# YCII-related domain-containing protein: a nanobody, change by change

Target, a bacterial YCII-related domain-containing protein: MNLWQYLNFVNKAEEMEMGKQLVLVGLVEPKKDKVEAFNEWYLGNHVEDTFNCPAITSVRCFKAQKGFLGDAPSGYMTIYEFEVEDAEVAEKLLGEYQSDPDSWEKREPNNGSMEIVGAGWYLEEIAFS
Starting nanobody: QVQLVESGGGLVQAGGSLRLSCAASGITDLINNVGWYRQAPGKERELVAGILIKFGDTYYADSVKGRFTISRDNAKNTVYLQMNSLKPEDTAVYYCAAQLWLTNTPDYWGQGTQVTVSS

Folding the sequences together gives this model.
């Protein structure tokens, strides 16, 4: 293998190793009259408890500021980055983590303050930076 | 938004069997898993067995492995716990619990059903 063939092989291997980012987008908000309970549980504990799932590599939680074309869809948007690209695999890994009894005693119990507006799995199609 | 009703508890002699049922109603599409838990007097509630509703994977406490089997009938929105080779230490109130997606602990609990294993 000459140098040119080696460099081309390395570039193809790097392209094959570059995965596309899969995310779970959670759209949530406090139930009526439960804003403080939501802040304590969801913001204070729950997002971090979920981040401890081994399959999650990053999380960012965003608070709605205003609508643009119509209302913002929810009071909060939480974006979890997963280390796998397959949404079915990621969903199973999340389900296994969330149902694992060995760790649930360390987690803050759901206090009924959250309304789930929607959630979905998205795979990165293109990216710029 | 989810209601759980347990049935099938009762008094049984050691070595006997019971089958518990947990019927779910309401918004069942949001359920990640269902678990059976038990609590004996003066003890903490503990997981006995669990099942991922979508995927069918099952989990068991070490104390019940090989004796208990959790299963589901998604058409009936019902989860079962088959308890074989029962021991007096299995005596407890048994609860089913459902956990929603996007939560990290059980969210809905049934009323509980008593299981008493006599020696």
């Amino acid at each position: 293998m000459n140098l040119w063939q080696y460099l081309n092989f390395v570039n193809k291997a790097e392209e094959m190793e570059m995965g596309k980012q899969l995310v779970l987008v959670g759209l949530v908000e406090p139930k009526k009259d439960k804003v403080e309970a939501f802040n304590e549980w969801y913001l204070g504990n729950h997002v971090e408890d979920t981040f401890n799932c081994p399959a999650i590599t990053s999380v960012r939680c965003f608070k709605a500021q205003k609508g643009f074309l119509g209302d913002a869809p929810s009071g909060y948007m939480t974006i979890y980055e997963f280390e796998v690209e397959d949404a079915e695999v990621a969903e199973k890994l999340l389900g296994e983590y969330q149902s694992d009894p060995d760790s649930w005693e360390k987690r803050e119990p759901n206090n009924g303050s959250m309304e789930i507006v929607g959630a979905g799995w998205y795979l990165e199609e293109i990216a710029f930076s | 938004q989810v209601q759980l009703v347990e049935s099938g508890g009762g008094l049984v002699q050691a070595g006997g069997s019971l089958r518990l049922s947990c019927a779910a109603s309401g918004i069942t599409d949001l359920i990640n898993n269902v678990g059976w838990y038990r609590q004996a007097p003066g003890k903490e509630r503990e997981l006995v067995a669990g099942i991922l509703i979508k995927f069918g994977d099952t989990y068991y406490a070490d104390s019940v492995k090989g004796r208990f089997t959790i299963s589901r009938d998604n058409a009936k929105n019902t989860v079962y716990l088959q308890m074989n080779s029962l021991k007096p230490e299995d005596t407890a109130v048994y609860y089913c619990a459902a956990q929603l997606w996007l939560t990290n602990t059980p969210d809905y609990w049934g009323q509980g059903t008593q299981v008493t294993v006599s020696s």

Nobody has measured binding here: every structure and every effect described below comes from a model's predictions. Residues are numbered sequentially along each chain.

## Tyrosine in place of Lys54

The first variant puts tyrosine in place of Lys54, in the nanobody's CDR2. It is expected to reduce affinity, so the starting design stays on as the parent.

In the parent, Lys54 forms salt bridges with Glu88 and Glu91, two acidic residues on a target helix. Tyr54 keeps a hydrogen bond to Glu88 and rests against it, but has no contact with Glu91. The likely reason is charge: tyrosine is neutral and cannot replace a positive group facing two negative ones. New contacts with the target's Ile116, from binder residues Gln1, Leu30 and Leu100, do not make up the difference.

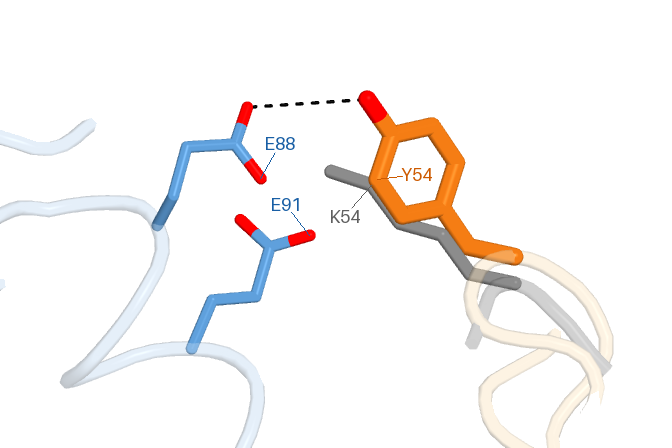
Tyrosine in place of Lys54, near target residues Glu88 and Glu91; the old side chain is gray, the new one orange and the target's residues blue. Each close-up shows one of several predicted models, with close polar atoms joined by dashes; the text follows the consensus of the predictions, so the two can differ.

## Tyrosine in place of Asn32, with isoleucine in place of Phe55

This variant makes two changes, one in CDR1 and one in CDR2. Computed binding goes down sharply, and neither change is kept.

Asn32 has only slight contact with the target's Gly95 and Gln98. Tyr32 does more: its side chain hydrogen-bonds to the backbone of Glu91 and Gly95 and lies against both. At position 55 the traffic runs the other way. Phe55 sits against Glu91 and Lys92 of the target, while Ile55 makes only faint contact with Glu88 and Glu91. Lys54, next door, also loses both its salt bridges. The lost phenylalanine contact and salt bridges may outweigh what Tyr32 gains, but the pair cannot show how much each change contributes.

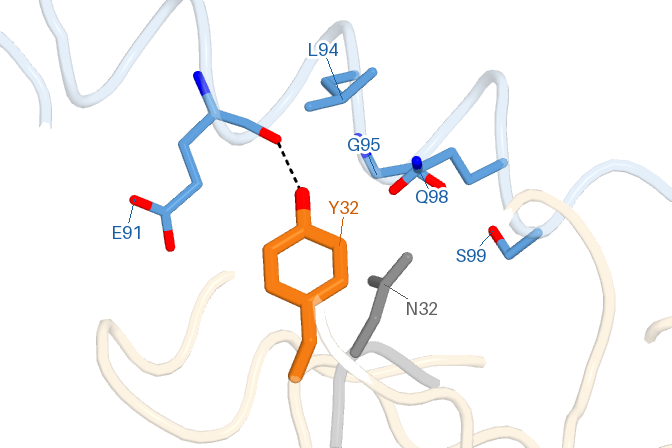
Tyrosine in place of Asn32, near target residues Glu91, Leu94, Gly95, Gln98 and Ser99.

## Tryptophan in place of Asn33

Here tryptophan takes the place of Asn33 in CDR1. The change is expected to enhance affinity, and the variant becomes the new parent.

Asn33 touches only Ser99, in a target loop. Trp33 keeps that contact and adds one with the target's Trp104, on a nearby helix. A large aromatic side chain plausibly suits this spot because it can cover another aromatic residue, which asparagine is too small and polar to do well. The framework residue Tyr37 gives up its own contact with Trp104, while Asn32 gains a hydrogen bond to the backbone of Gly95.

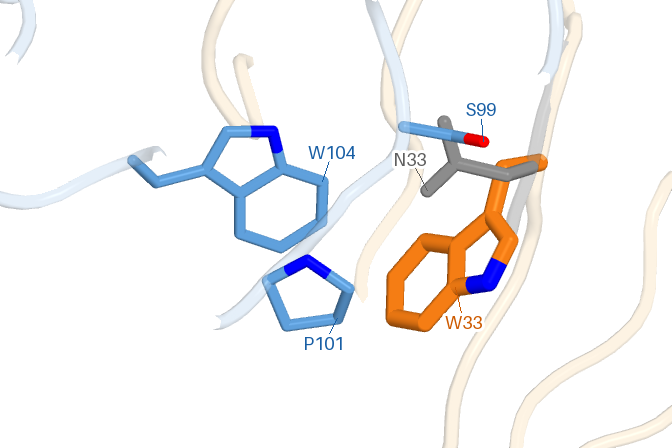
Tryptophan in place of Asn33, near target residues Ser99, Pro101 and Trp104.

## Isoleucine in place of Leu102, with leucine in place of Asn104

Both changes fall in CDR3, on the parent that now carries Trp33. Together they are expected to reduce affinity by a wide margin, and the parent stands.

Leu102 rests on the target's Ile116, and its backbone hydrogen-bonds to His46 and Gln98. Ile102 keeps the backbone bond to His46 but loses the one to Gln98, and its side chain meets Leu24 instead of Ile116. Asn104 has side-chain hydrogen bonds to His46, Thr50 and Gln98. Leu104 still touches Thr50 and Gln98, but a hydrocarbon side chain cannot hydrogen-bond to them. That lost polarity is one probable cause; the share due to position 102 remains open.

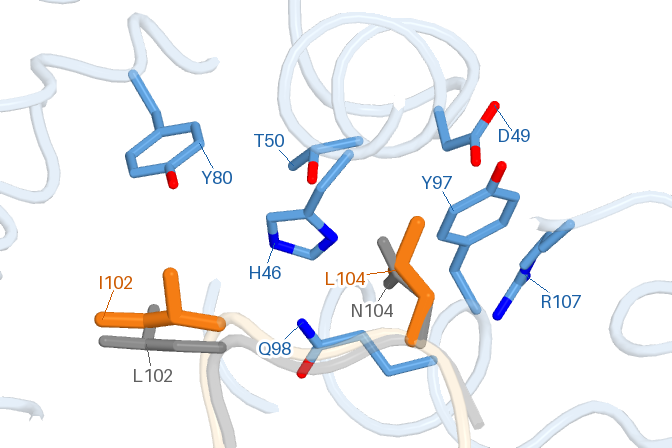
Isoleucine in place of Leu102 and leucine in place of Asn104, near target residues His46, Asp49, Thr50, Tyr80, Tyr97, Gln98 and Arg107.

## Arginine in place of Asn32, with phenylalanine in place of Leu102

This variant pairs a charged CDR1 residue with an aromatic CDR3 residue. Computed binding falls steeply, and the parent is unchanged.

Before the changes, Asn32 hydrogen-bonds to the backbone of Gly95, and Leu102 sits against Ile116 while its backbone bonds to His46 and Gln98. Afterwards the model settles on no reliable placement for either new side chain, so there are no trustworthy contacts to compare. The contacts therefore cannot explain the drop, or say which change is responsible.

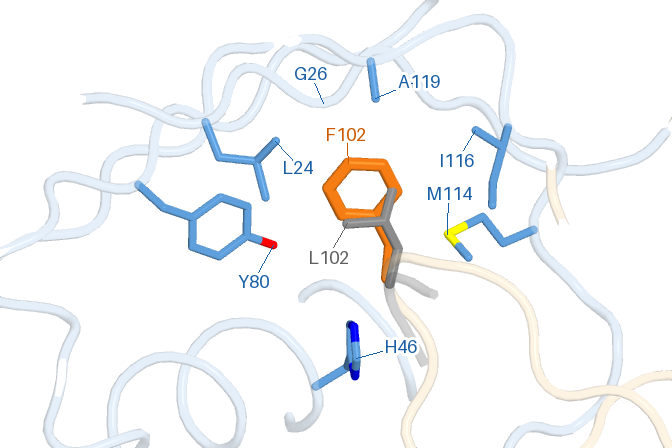
Phenylalanine in place of Leu102, near target residues Leu24, Gly26, His46, Tyr80, Met114, Ile116 and Ala119.

## Isoleucine in place of Leu52

Isoleucine replaces Leu52 in CDR2. Computed binding stays about level, and the parent is kept.

Leu52 has only light contact with the target's Gly95, Glu96 and Ser99, and Ile52 has equally light contact with Glu96 and Ser99. The two side chains are similar in size and both greasy, which probably explains the small effect. Some CDR3 contacts shift as well: Thr105 moves from Trp104 to Arg107 of the target, without a clear consequence.

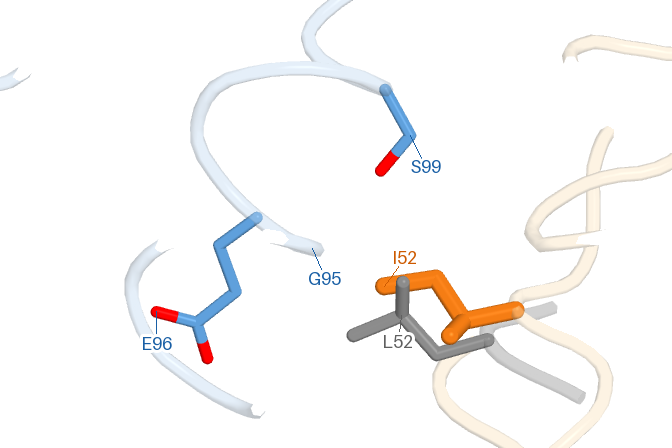
Isoleucine in place of Leu52, near target residues Gly95, Glu96 and Ser99.

## Arginine in place of Trp33

Position 33 changes again, now from tryptophan to arginine. This is expected to reduce affinity, so Trp33 remains in the parent.

Arg33 still reaches Ser99 and Trp104 on the target, and it even adds a side-chain hydrogen bond to the backbone of Ser99. The contact list alone would not predict a loss here. One possible reason is that a charged, non-aromatic side chain is a poorer partner for Trp104 than tryptophan is. In CDR3, Thr105 also loses its contacts with Trp104 and Asn110.

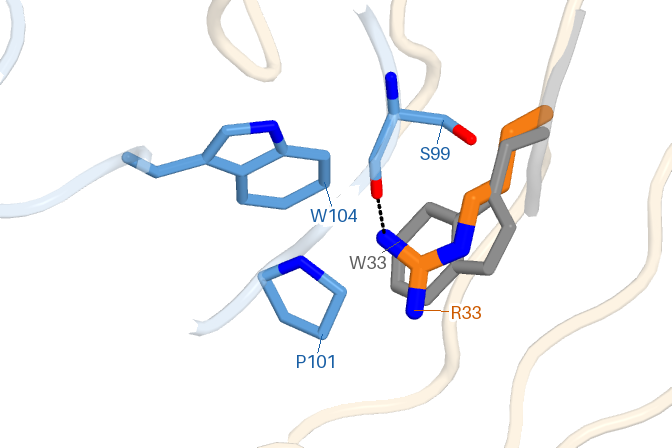
Arginine in place of Trp33, near target residues Ser99, Pro101 and Trp104.

## Tyrosine in place of Trp101

Tyrosine replaces Trp101 in CDR3. Computed binding goes down, and the parent holds.

Trp101 lies against Glu91, Leu94 and Gly95 on the target helix. Tyr101 exchanges all of that for a single hydrogen bond to Glu91. It is still aromatic, but smaller, and the lost contact with Leu94 and Gly95 suggests that bulk matters here.

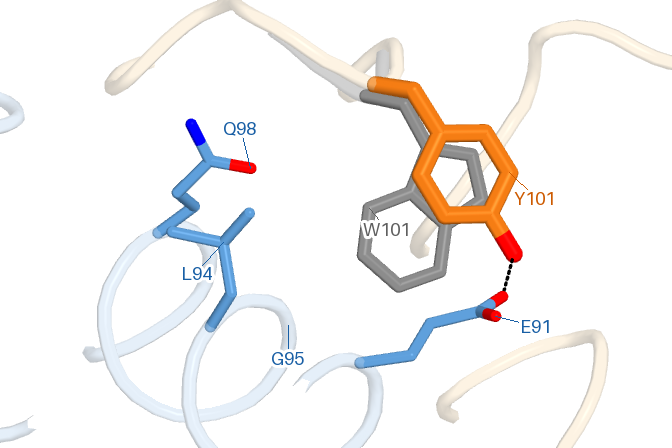
Tyrosine in place of Trp101, near target residues Glu91, Leu94, Gly95 and Gln98.

## Glutamate in place of Thr103, with serine in place of Thr105

Two CDR3 threonines change at once. The variant is expected to reduce affinity, and both threonines stay.

Thr103 bonds to Gln98 through its backbone. Glu103 loses that link, and instead its side chain hydrogen-bonds to Asn110 and touches Met114 of the target. Thr105 rests on Trp104 and hydrogen-bonds to the backbone of Asn110, whereas Ser105 has only a trace of contact with Trp104. Serine's smaller size may account for part of the loss, though the two changes cannot be separated.

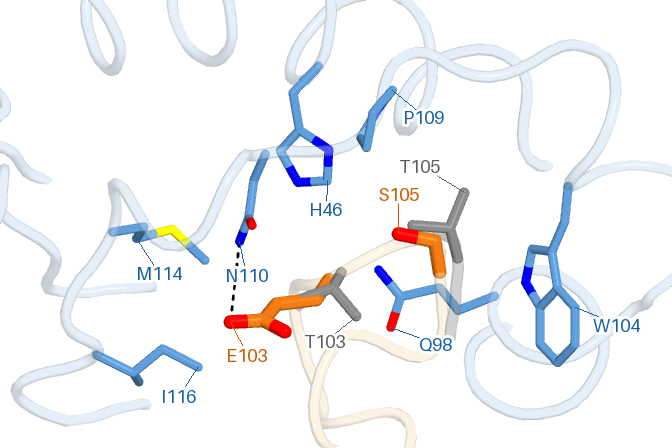
Glutamate in place of Thr103 and serine in place of Thr105, near target residues His46, Gln98, Trp104, Pro109, Asn110, Met114 and Ile116.

## Tryptophan in place of Asn104

Asn104 changes alone this time, to tryptophan. Computed binding goes down, and asparagine is retained.

The binder's new Trp104 touches more of the target, including Asp49, Thr50, Tyr97, Gln98 and Arg107, and keeps a hydrogen bond to His46. It loses the bonds to Thr50 and Gln98, along with backbone bonds to the target's own Trp104 and Arg107. Extra surface contact apparently does not repay those lost polar links.

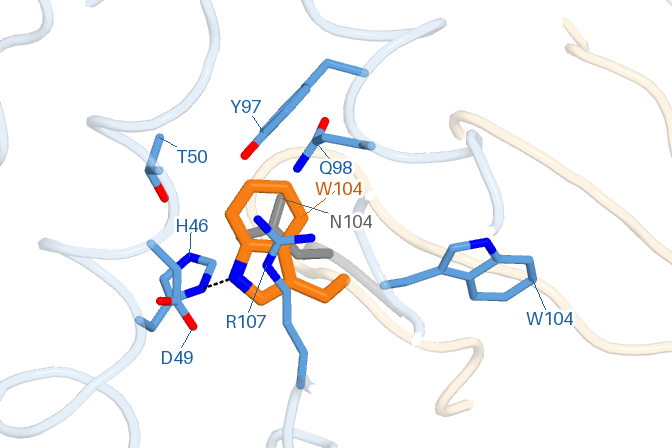
Tryptophan in place of Asn104, near target residues His46, Asp49, Thr50, Tyr97, Gln98, Trp104 and Arg107.

## Asparagine in place of Asp107

Asparagine replaces Asp107, late in CDR3. Predicted affinity is essentially unchanged, and the parent keeps its aspartate.

Asp107 hydrogen-bonds to the target's Asn110 and rests against it. Asn107 keeps the touch but not the bond. The negative charge has no positive partner among these contacts, which may be why removing it costs so little.

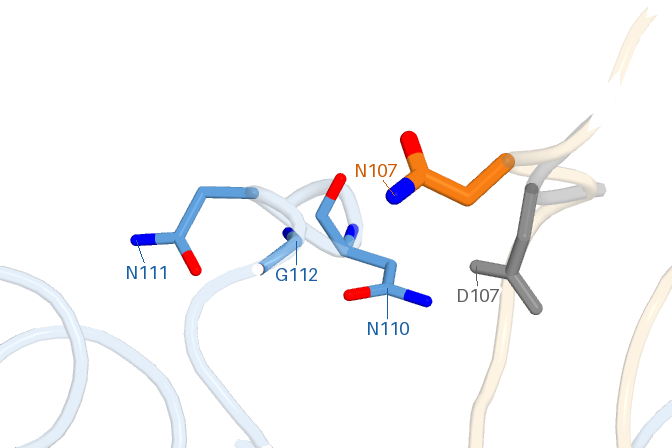
Asparagine in place of Asp107, near target residues Asn110, Asn111 and Gly112.

## Asparagine in place of Asp57

The same kind of swap, acid to amide, is made at position 57 in CDR2. Again the model sees no real difference, and Asp57 stays.

Asp57 forms a salt bridge with the target's Lys92 but also lies near Glu96, which carries the same negative charge. Asn57 gives up the salt bridge and hydrogen-bonds to Glu96. Attraction and repulsion probably go together when the charge is removed, leaving little net effect.

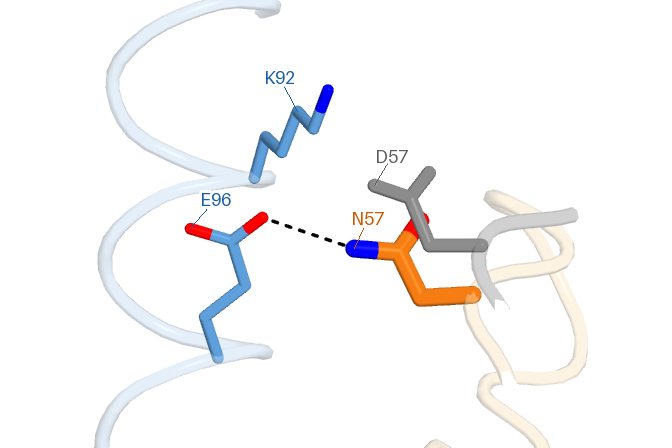
Asparagine in place of Asp57, near target residues Lys92 and Glu96.

## Leucine in place of Phe55

Leucine replaces Phe55, with no other change. It is expected to reduce affinity severely, and phenylalanine stays.

Phe55 covers both Glu91 and Lys92; Leu55 touches only Lys92. Nearby, Lys54 loses its salt bridge with Glu88. Leucine is greasy too, so the loss points to the size or aromatic character of phenylalanine as what counts.

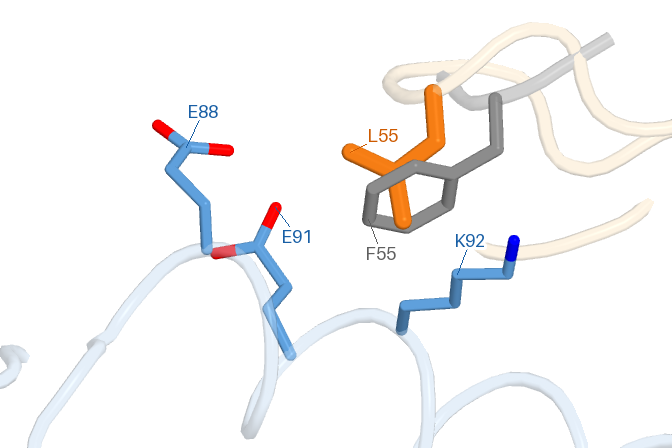
Leucine in place of Phe55, near target residues Glu88, Glu91 and Lys92.

## Glutamine in place of Trp101

Position 101 returns, this time with glutamine. Computed binding goes down, and the parent keeps Trp101.

Where Trp101 lies on Glu91, Leu94 and Gly95, Gln101 makes only marginal contact with Glu91 and Ile116. Leu52 moves closer to Gly95 and Glu96, but this does not compensate. A polar, flexible chain is probably a weak substitute for a broad aromatic one beside Leu94.

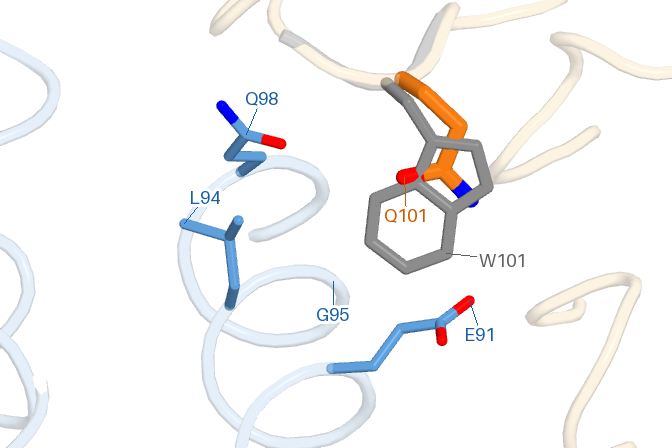
Glutamine in place of Trp101, near target residues Glu91, Leu94, Gly95 and Gln98.

## Aspartate in place of Thr105

Aspartate replaces Thr105 in CDR3. The change is expected to enhance affinity, and the parent now carries Trp33 and Asp105.

Thr105 rests on the target's Trp104 and hydrogen-bonds to the backbone of Asn110. Asp105 keeps that bond, adds another to the Asn110 side chain, and touches Pro109. Its acidic group offers more hydrogen-bonding capacity than a hydroxyl, a plausible source of the gain. The gain comes even though Asn104 loses its side-chain bonds to His46, Thr50 and Gln98.

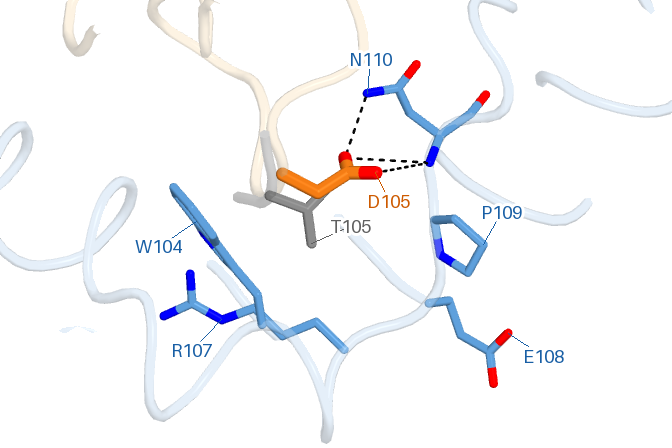
Aspartate in place of Thr105, near target residues Trp104, Arg107, Glu108, Pro109 and Asn110.

## Arginine in place of Leu52, with glutamate in place of Asp107

This variant combines a CDR2 change with one in CDR3. Computed binding goes up, and both changes enter the parent.

Leu52 barely engages the target, but Arg52 lies against Glu96 and Ser99 and hydrogen-bonds to both the side chain and backbone of Ser99. Asp107 bonds to Asn110; Glu107 keeps that bond and adds a salt bridge to Lys31, in a target loop. Glutamate's extra length may help it reach that lysine. Asp57 loses its salt bridge with Lys92. Both new side chains gain contacts, but their separate contributions are unknown.

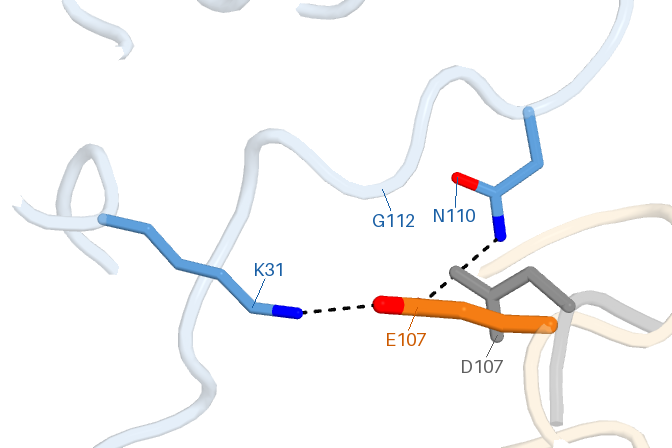
Glutamate in place of Asp107, near target residues Lys31, Asn110 and Gly112.

## Asparagine in place of Trp101

Asparagine replaces Trp101 in the updated parent. Computed binding drops heavily, and the change is not carried forward.

The contacts with Glu91, Leu94 and Gly95 disappear, leaving Asn101 with faint touches on Gln98 and Ile116. Arg52 also loses its bond to the backbone of Ser99. Asparagine is probably too small and too polar to fill tryptophan's place.

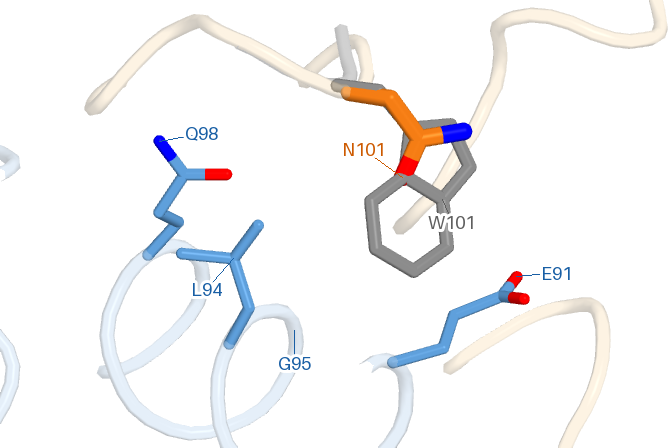
Asparagine in place of Trp101, near target residues Glu91, Leu94, Gly95 and Gln98.

## The best design

The best design is the parent left standing, with Trp33, Arg52, Asp105 and Glu107. It is predicted to bind much more strongly than the starting nanobody.

Final nanobody: QVQLVESGGGLVQAGGSLRLSCAASGITDLINWVGWYRQAPGKERELVAGIRIKFGDTYYADSVKGRFTISRDNAKNTVYLQMNSLKPEDTAVYYCAAQLWLTNDPEYWGQGTQVTVSS

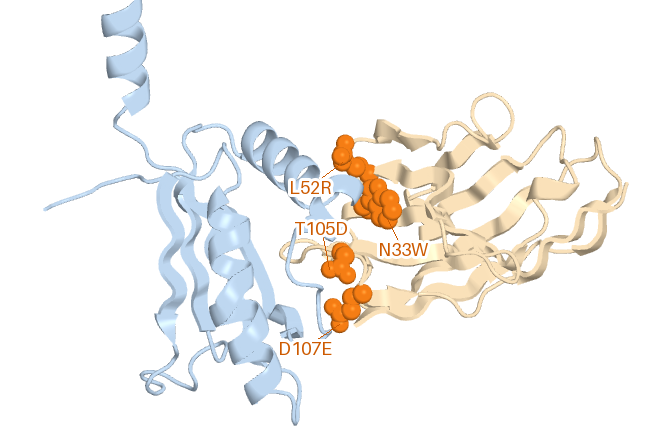
The whole final complex, with the target in pale blue, the binder in pale orange and the side chains that differ from the start as orange spheres.

## What this target wants from a binder

The predictions favor broad aromatic side chains at three binder positions. Trp101 covers Glu91, Leu94 and Gly95, and tyrosine, glutamine and asparagine all do worse there. Phe55 covers Glu91 and Lys92, and leucine is a poor replacement. Trp33 meets Ser99 and Trp104 of the target, and does better than either asparagine or arginine.

Charge helps where it meets its opposite. Lys54 faces Glu88 and Glu91, and neutral tyrosine is expected to weaken binding. Glu107 pairs with Lys31 and Arg52 sits by Glu96 and Ser99, but these two were tested only together. Asp57 lies between opposing influences, and losing its charge mattered little when tested.

Near Asn110, aspartate at position 105 is favored over threonine. At 104, asparagine is preferred to tryptophan, and a leucine there was also unfavorable, though alongside another change. Leu102 is best left alone: both variants that altered it fell far, but each carried a second change.

What to avoid, then, is trimming the aromatic residues at 55 and 101, neutralizing Lys54, or trading Asn104's polar character for bulk.